The target was a bacterial acyl carrier protein.

Target sequence: MFEKLKDMICEYVEVDKNAVTENSRFVEDLGFTSYDFMSMIGELEDTYDIEVEERQAAEIRTVGEAVRYIESLQD

Starting antibody Fv: VH: QVQLVQSGAEVKKPGASVKVSCKASGYTFTDYIMHWVRQAPGQGLEWMGRIDPDIGATKYAPRLQDRVTMTRDTSTSTVYMELSSLRSEDTAVYYCARNDPKPEPDYWGQGTTVTVSS VL: DVVMTQSPLSLPVTLGQPASISCKSSQSLLRSSGNTKLHWFQQRPGQSPRRLIYKVSNRVSGVPDRFSGSGSGTDFTLKISRVEAEDVGVYYCMQSKYGPRTFGQGTRLEIK

Here is the predicted structure of the unmutated complex.
Amino acid sequence: MFEKLKDMICEYVEVDKNAVTENSRFVEDLGFTSYDFMSMIGELEDTYDIEVEERQAAEIRTVGEAVRYIESLQD
Amino acid sequence: QVQLVQSGAEVKKPGASVKVSCKASGYTFTDYIMHWVRQAPGQGLEWMGRIDPDIGATKYAPRLQDRVTMTRDTSTSTVYMELSSLRSEDTAVYYCARNDPKPEPDYWGQGTTVTVSS
Amino acid sequence: DVVMTQSPLSLPVTLGQPASISCKSSQSLLRSSGNTKLHWFQQRPGQSPRRLIYKVSNRVSGVPDRFSGSGSGTDFTLKISRVEAEDVGVYYCMQSKYGPRTFGQGTRLEIK
């Protein structure tokens, strides 16, 4: 999941994929706008056929948090 | 070119099981969710479930959950759908379909006719 | 399960005339991301289904621009501006917001 999420992150922002870590913050470190983040969440829902709960998505700040949440939705 | 080729037609008796295969080619098999959808004669479409071929995780329609099993073999790029305890109501064309969230055309298998009759 | 209700179920149309198909969902299909998880499929006689429109109004690549989708929340419409002979078939709406994915009953489009 982490590697797949890094690939997707690079679709939205210009960052070195190899510099992305689990502690990287979407807004502060990677430069995501709120629009970029919500767009990425929508793409994850469609790509993995999962239902992302909006309140829990709003609490995600780091790449590691996103990976753990997405994996919990896959079973 | 992306292709989904399904196994041939089957005739079964009530109470038997059927296993339909869907062989994928022309893309990275583990990158896309695979859905199964069926269509009874003269009827609409019914979603049966889906499998993530990378990790093998499945979700099934609740009304079929006790009878359907989806598996995959990554070495042959093939997904399988097995339906047990067959009834006449299970007579349908069974389709595999690749999950396509983007503007590209979706891809469906050619369909597999399963006939359940005594 | 989310119920998808199409109307009409049978739609005879004269060649070159417009056609309109309604789809209503029992629950809102809007996500907070702004995405509305409503899609349209076409099944020509003897063929597998294919997706025409995804997320209400986005045409799949290769779908003619005479097909358009609109709507919001629970009410959606597929329009064909000028029906051609190749458009004969059954049209389905489908929602993907709630599990399980559910289809409308289908609308059979025929040339009269």
């Amino acid at each position: 999941m982490f590697e797949k999420l890094k690939d997707m992150i690079c679709e939205y922002v210009e960052v070195d994929k190899n510099a992305v870590t689990e502690n990287s913050r979407f807004v502060e470190d990677l430069g995501f706008t709120s629009y970029d983040f919500m767009s990425m969440i929508g793409e994850l829902e469609d790509t993995y056929d999962i239902e992302v709960e909006e309140r829990q998505a709003a609490e995600i700040r780091t790449v590691g948090e996103a990976v753990r949440y997405i994996e919990s939705l896959q079973d | 070119q992306v292709q989904l080729v399904q196994s041939g037609a089957e005739v079964k008796k009530p109470g038997a099981s059927v296993k339909v295969s869907c062989k994928a080619s022309g893309y990275t098999f583990t990158d896309y969710i695979m859905h199964w959808v069926r269509q009874a004669p003269g009827q609409g479409l019914e979603w049966m479930g889906r499998i993530d071929p990378d990790i093998g995780a499945t979700k099934y329609a609740p009304r079929l959950q006790d009878r359907v099993t989806m598996t995959r073999d990554t070495s042959t790029s093939t997904v399988y759908m097995e339906l047990s305890s067959l009834r006449s109501e299970d007579t349908a064309v069974y389709y595999c379909a690749r999950n396509d969230p983007k503007p590209e055309p979706d891809y469906w298998g050619q369909g597999t006719t399963v006939t359940v009759s005594s | 399960d989310v119920v998808m209700t199409q109307s009409p179920l049978s739609l005879p149309v004269t060649l070159g005339q417009p056609a309109s198909i309604s789809c209503k969902s029992s629950q809102s299909l809007l996500r907070s991301s702004g995405n509305t998880k409503l899609h349209w499929f076409q099944q020509r006689p003897g063929q597998s289904p294919r997706r025409l429109i995804y997320k209400v109004s986005n045409r799949v690549s290769g779908v003619p621009d005479r097909f358009s989708g609109s709507g919001s929340g629970t009410d959606f419409t597929l329009k064909i501006s000028r029906v051609e002979a190749e458009d004969v078939g059954v049209y389905y709406c489908m929602q993907s917001k709630y599990g399980p994915r559910t289809f409308g009953q289908g609308t059979r489009l025929e040339i009269k």

All structures and binding outcomes here were computed, not measured.

## Mutant 1

The first replacement was light-chain R31->K, numbering sequentially along each chain. This CDR-L1 arginine formed a salt bridge with target E45 and hydrogen-bonded to the target V52 backbone. The mutant ranked about level with the starting design, which remained the current lead. Lysine kept both contacts, suggesting that either long, positive side chain could serve.

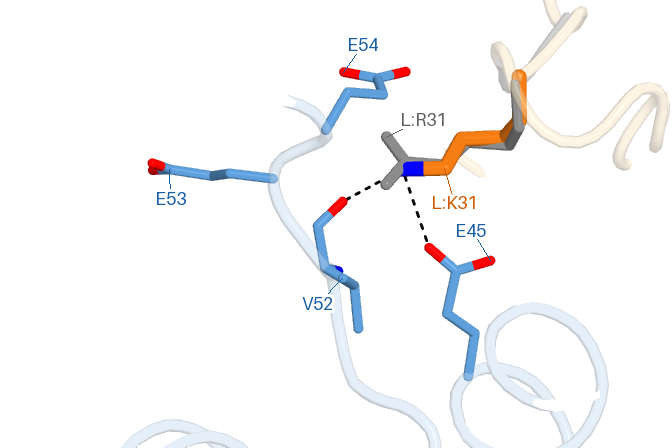
Light-chain R31->K, with the old side chain gray, the new one orange, and target E45, V52, E53 and E54 blue. In every panel, a dashed line is a polar contact in that particular model; the text follows the consensus of the predictions, so the two can differ.

## Mutant 2

Light-chain R31->Y changed the same arginine, together with heavy-chain N99->K in CDR-H3, where asparagine hydrogen-bonded to the target D46 backbone. This pair ranked worse. No reliable binding pose emerged, so contacts could not show which replacement was responsible.

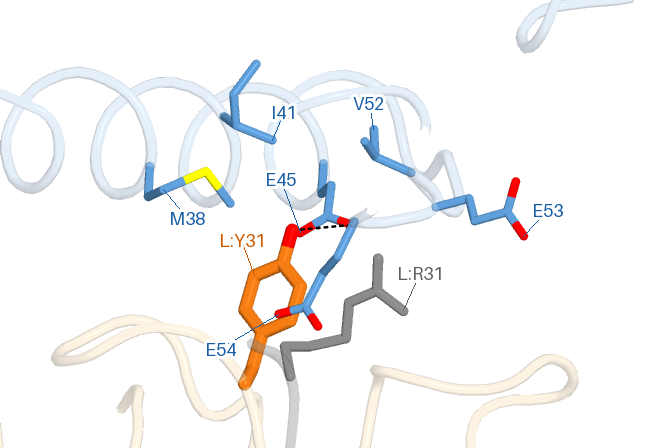
Light-chain R31->Y near target M38, E45 and V52.

## Mutant 3

Next came heavy-chain R50->P and D52->F in CDR-H2. The arginine held target D49 through a salt bridge, packing and a backbone hydrogen bond, while the aspartate grazed target Y48 and Q74. Predicted binding was far worse, with no dependable pose. Proline has neither a charge nor a hydrogen-bond donor, which may have contributed.

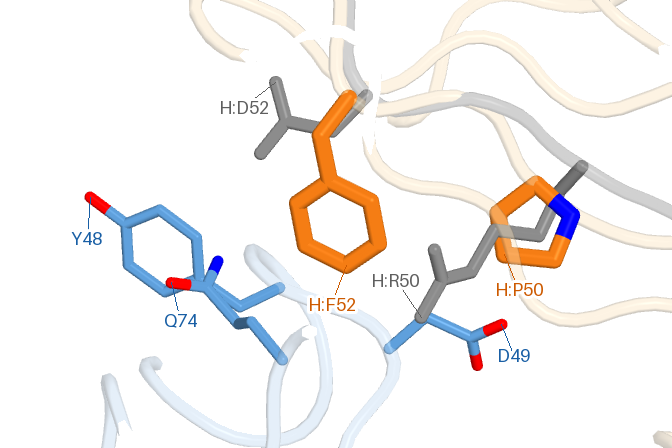
Heavy-chain R50->P and D52->F beside target Y48, D49 and Q74.

## Mutant 4

Heavy-chain P101->L replaced a CDR-H3 proline resting against target D46 and T47, and light-chain S33->N a CDR-L1 serine against target M38. By the model, the mutant was less likely to bind. Its placement was uncertain, though larger side chains may have crowded these helical residues.

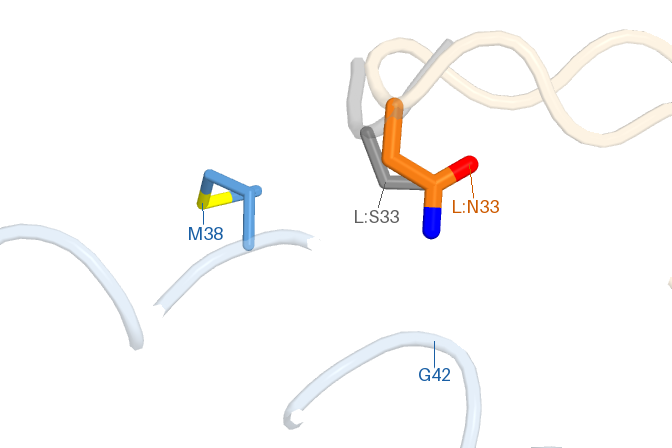
Light-chain S33->N with target M38 and G42.

## Mutant 5

Heavy-chain H35->Y and D54->R came together. The CDR-H1 histidine lay against target D49, and the CDR-H2 aspartate formed a salt bridge with target K4. The result ranked far worse and gave no trustworthy structure. Arginine might have repelled that lysine, but the tyrosine's effect could not be separated.

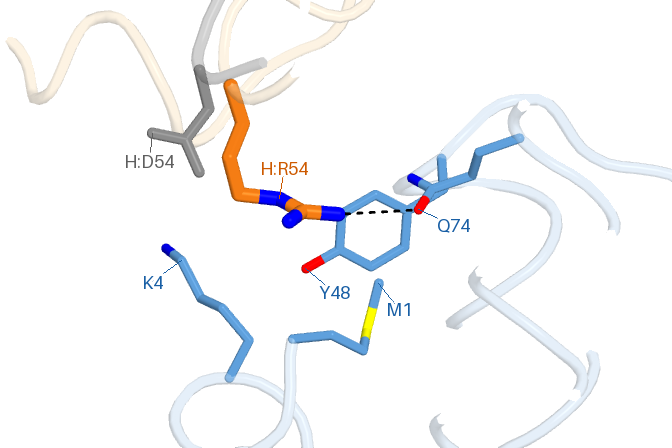
Heavy-chain D54->R among target M1, K4, Y48 and Q74.

## Mutant 6

Heavy-chain D54->E lengthened the acidic partner of target K4, while light-chain N35->Y enlarged a CDR-L1 residue that just reached target G42. Together they were expected to reduce affinity. With charge unchanged, size was a plausible cause, but the pose was too uncertain to tell.

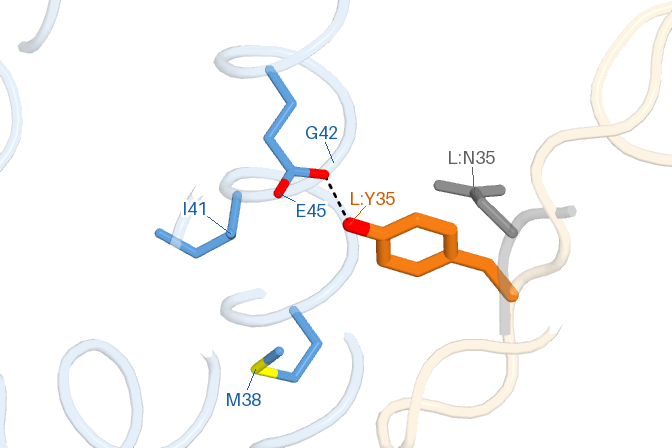
Light-chain N35->Y near target M38, I41, G42 and E45.

## Mutant 7

Heavy-chain T58->V in CDR-H2 accompanied light-chain R101->H in CDR-L3. The threonine had brushed target D75, and the arginine had formed a salt bridge with target D49. This mutant ranked higher and became the current lead.

Histidine hydrogen-bonded to target D49, while valine made no lasting contact. Elsewhere, light-chain R31 gained packing and a salt bridge with target E51, although other CDR-L1 residues lost contacts with target M38, E45 and E54. Perhaps the compact histidine suited an aspartate already paired with heavy-chain R50, but neither replacement was tested alone.

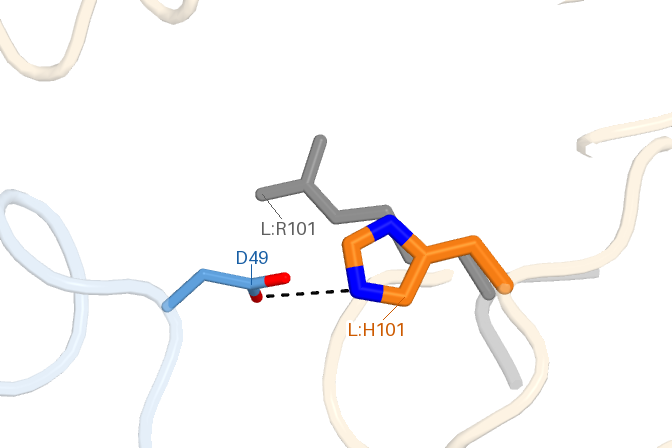
Light-chain R101->H beside target D49.

## Mutant 8

On that background, light-chain R31->I replaced the arginine now engaging target E45, E51 and the V52 backbone. This single replacement was expected to reduce affinity greatly. No convincing pose remained, presumably because a short, branched hydrocarbon could supply neither the salt bridges nor the hydrogen bond.

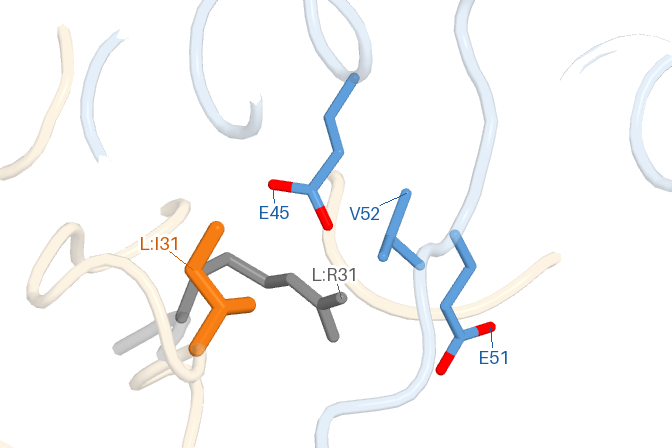
Light-chain R31->I with target E45, E51 and V52.

## Mutant 9

Heavy-chain T30->Y and D54->S both lay by target K4, which the CDR-H1 threonine skimmed and the aspartate held in a salt bridge. The pair ranked lower. Tyrosine's backbone hydrogen-bonded to that lysine, but serine hardly reached it, so losing the charge pair probably mattered. Light-chain R31 also let go of target E51, while contacts with target D49 and E45 returned elsewhere.

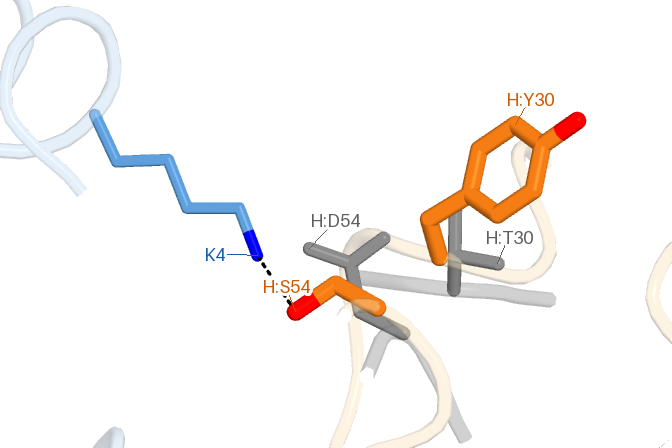
Heavy-chain T30->Y and D54->S around target K4.

## Mutant 10

Heavy-chain K59->Q altered a CDR-H2 lysine lightly touching target D49 and L73. With it, light-chain R31->F replaced the partner of target E45, E51 and V52. The model judged binding far less likely and settled on no clear pose. As with isoleucine, losing the arginine's polar contacts seemed the likelier cause.

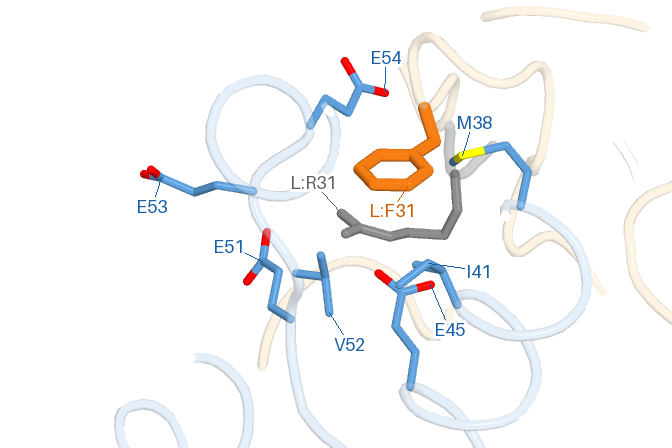
Light-chain R31->F near target E45, E51 and V52.

## Mutant 11

Heavy-chain A57->G removed a CDR-H2 methyl group that leaned on target Q74. The ranking was essentially unchanged, and the current lead kept alanine. Glycine scarcely met the glutamine, suggesting that this small contact contributed little.

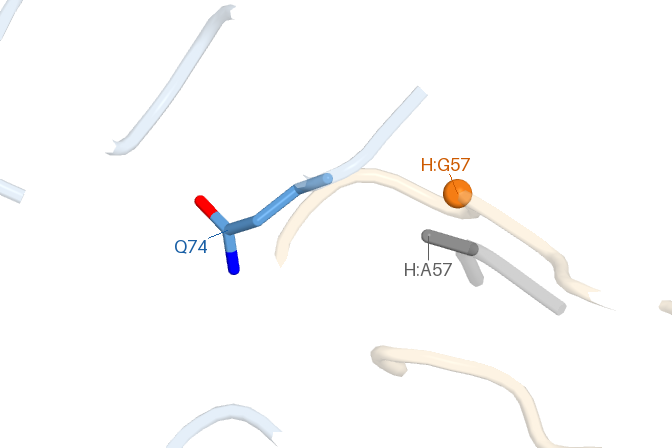
Heavy-chain A57->G next to target Q74.

## Mutant 12

Heavy-chain N99->D put an acid in place of the amide bonded to the target D46 backbone. It was predicted to bind worse. The hydrogen bond disappeared, and light-chain R31 lost its hold on target E51. Aspartate's charged side chain could not donate that bond and was probably repelled by the acidic surface.

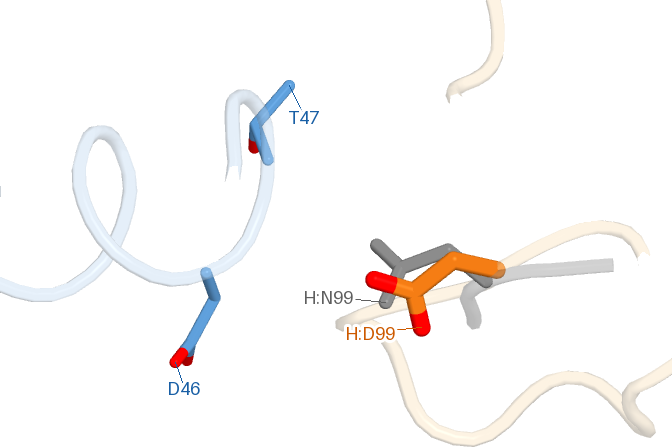
Heavy-chain N99->D beside target D46 and T47.

## Mutant 13

Light-chain G99->H added a side chain in CDR-L3, where the current lead's glycine had no consistent target contact. Binding was predicted to improve, and this became the current lead. Histidine packed against and hydrogen-bonded to target D49 and E51, its backbone also bonding to the latter. Heavy-chain R50 regained packing on target D49. These gains apparently outweighed light-chain R31 losing target E51.

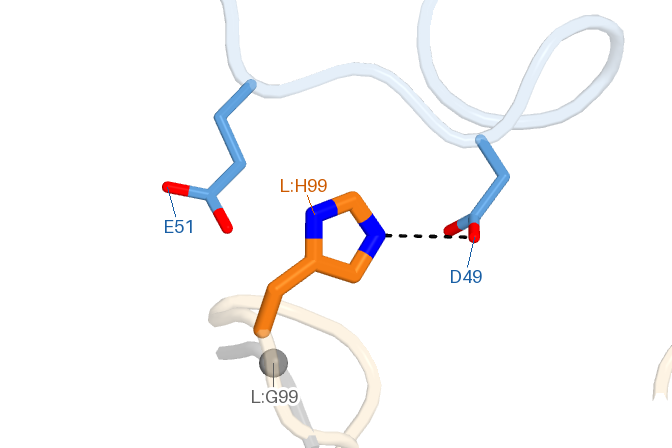
Light-chain G99->H with target D49 and E51.

## Mutant 14

Heavy-chain D52->N changed an aspartate by now hydrogen-bonded to target Q74, and light-chain Y98->K a CDR-L3 tyrosine at the fringe of target E51. The pair was expected to enhance affinity, and both entered the current lead.

Asparagine kept the bond, and lysine stayed peripheral. Heavy-chain T30 and D31 engaged target K4, and heavy-chain R50 reached the target Q74 backbone, though light-chain H99 lost its packing on target E51. Both replacements shifted the antibody's charge in the positive direction, which plausibly suited this acidic target, but their separate effects were unknown.

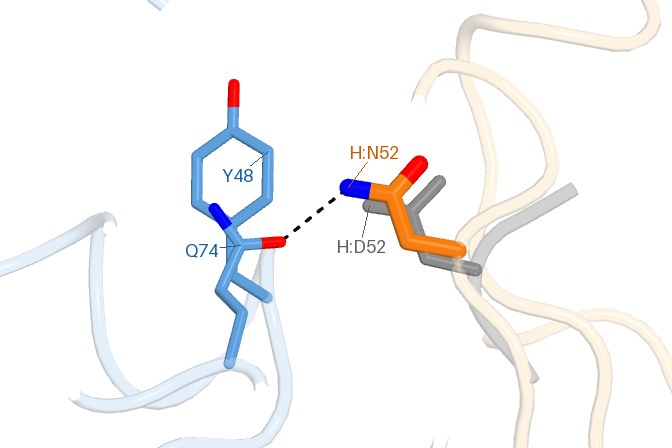
Heavy-chain D52->N near target Y48 and Q74.

## Mutant 15

Light-chain R31->Y and K37->V both fell in CDR-L1. The arginine contacted target E45, E51 and V52, and the lysine paired with target D46. This combination ranked far lower. Tyrosine merely rested on target E45 and valine hardly reached target D46, so two lost salt bridges offered a likely explanation.

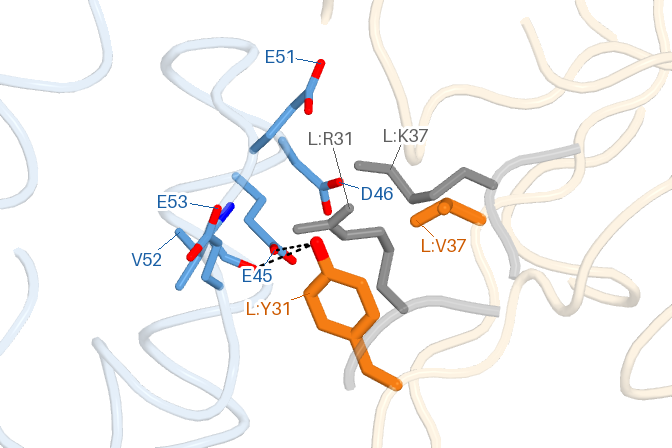
Light-chain R31->Y and K37->V with target E45, D46, E51 and V52.

## Mutant 16

Light-chain K55->Y replaced a CDR-L2 lysine that also formed a salt bridge with target D46. Predicted affinity fell. Tyrosine offered a hydrogen bond instead, probably a poorer match for the carboxylate. Heavy-chain P101 also lost its packing, heavy-chain K102 switched from target E43 to D46, and light-chain K37 regained target E45.

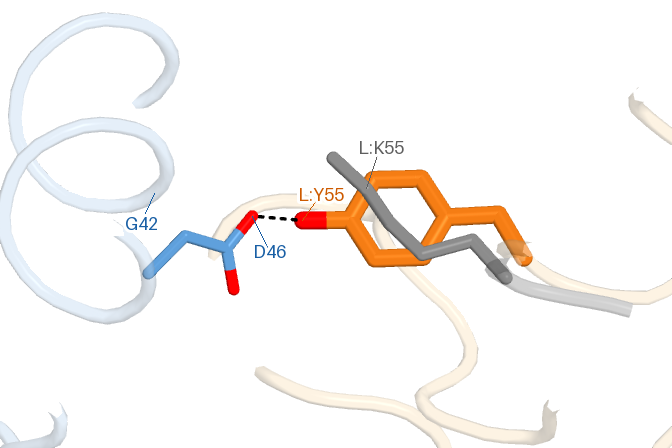
Light-chain K55->Y beside target G42 and D46.

## Mutant 17

Heavy-chain R50->Y exchanged the arginine that paired with target D49 and bonded to the backbones of target D49 and Q74. It ranked worse than the current lead. Tyrosine preserved the packing and backbone bond at target D49 but lost the other contacts, suggesting that charge and reach mattered here.

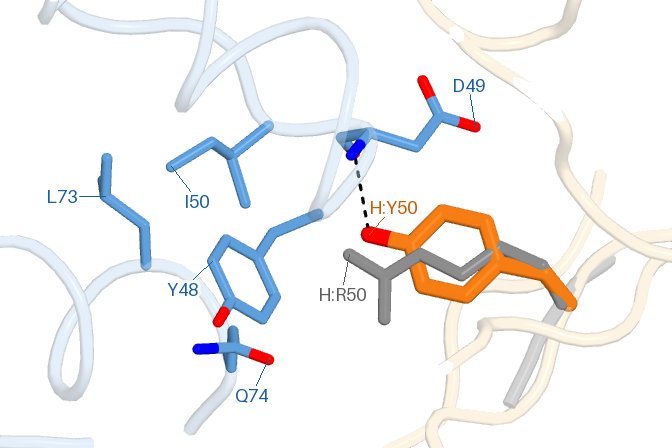
Heavy-chain R50->Y among target Y48, D49 and Q74.

## Mutant 18

Heavy-chain I55->F and K59->G changed CDR-H2 residues lying against target Q74 and D75, respectively. By the model, binding became less likely. Neither new residue held a stable contact, and heavy-chain R50 and light-chain H99 each lost part of their grip. The loop's packing may have supported those interactions, though neither replacement was isolated.

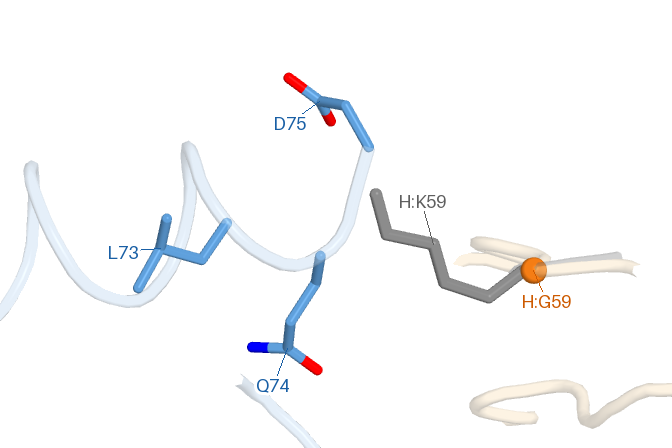
Heavy-chain K59->G near target L73, Q74 and D75.

## What the predictions favored

Mutant 14 was the best overall, ranking far better than the start, with a confidently modelled interface. It carried heavy-chain D52->N and T58->V, and light-chain Y98->K, G99->H and R101->H.

Final sequence: VH: QVQLVQSGAEVKKPGASVKVSCKASGYTFTDYIMHWVRQAPGQGLEWMGRINPDIGAVKYAPRLQDRVTMTRDTSTSTVYMELSSLRSEDTAVYYCARNDPKPEPDYWGQGTTVTVSS VL: DVVMTQSPLSLPVTLGQPASISCKSSQSLLRSSGNTKLHWFQQRPGQSPRRLIYKVSNRVSGVPDRFSGSGSGTDFTLKISRVEAEDVGVYYCMQSKKHPHTFGQGTRLEIK

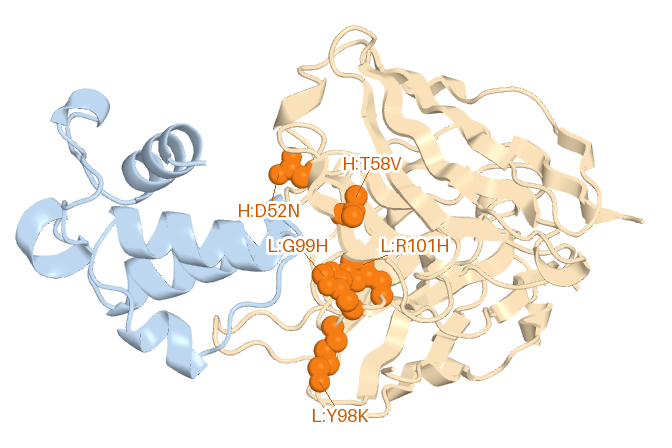
The final complex, with the target pale blue, the antibody pale orange, and side chains differing from the start as orange spheres.

The predictions favored long, positive side chains facing the target's acids: arginine or lysine at light-chain 31 for target E45, heavy-chain R50 for target D49, and light-chain K55, probably with K37, for target D46. Around target D49 and E51, they favored hydrogen-bonding histidines at light-chain 99 and, less certainly, 101. Neutral amides suited heavy-chain 99 against the target backbone and possibly heavy-chain 52 against target Q74.

Paired replacements also pointed to keeping heavy-chain D54 opposite target K4, along with the packing of heavy-chain I55, K59 and P101. The clearest things to avoid were hydrophobic or aromatic residues in place of the key positive charges, and an acid beside target D46.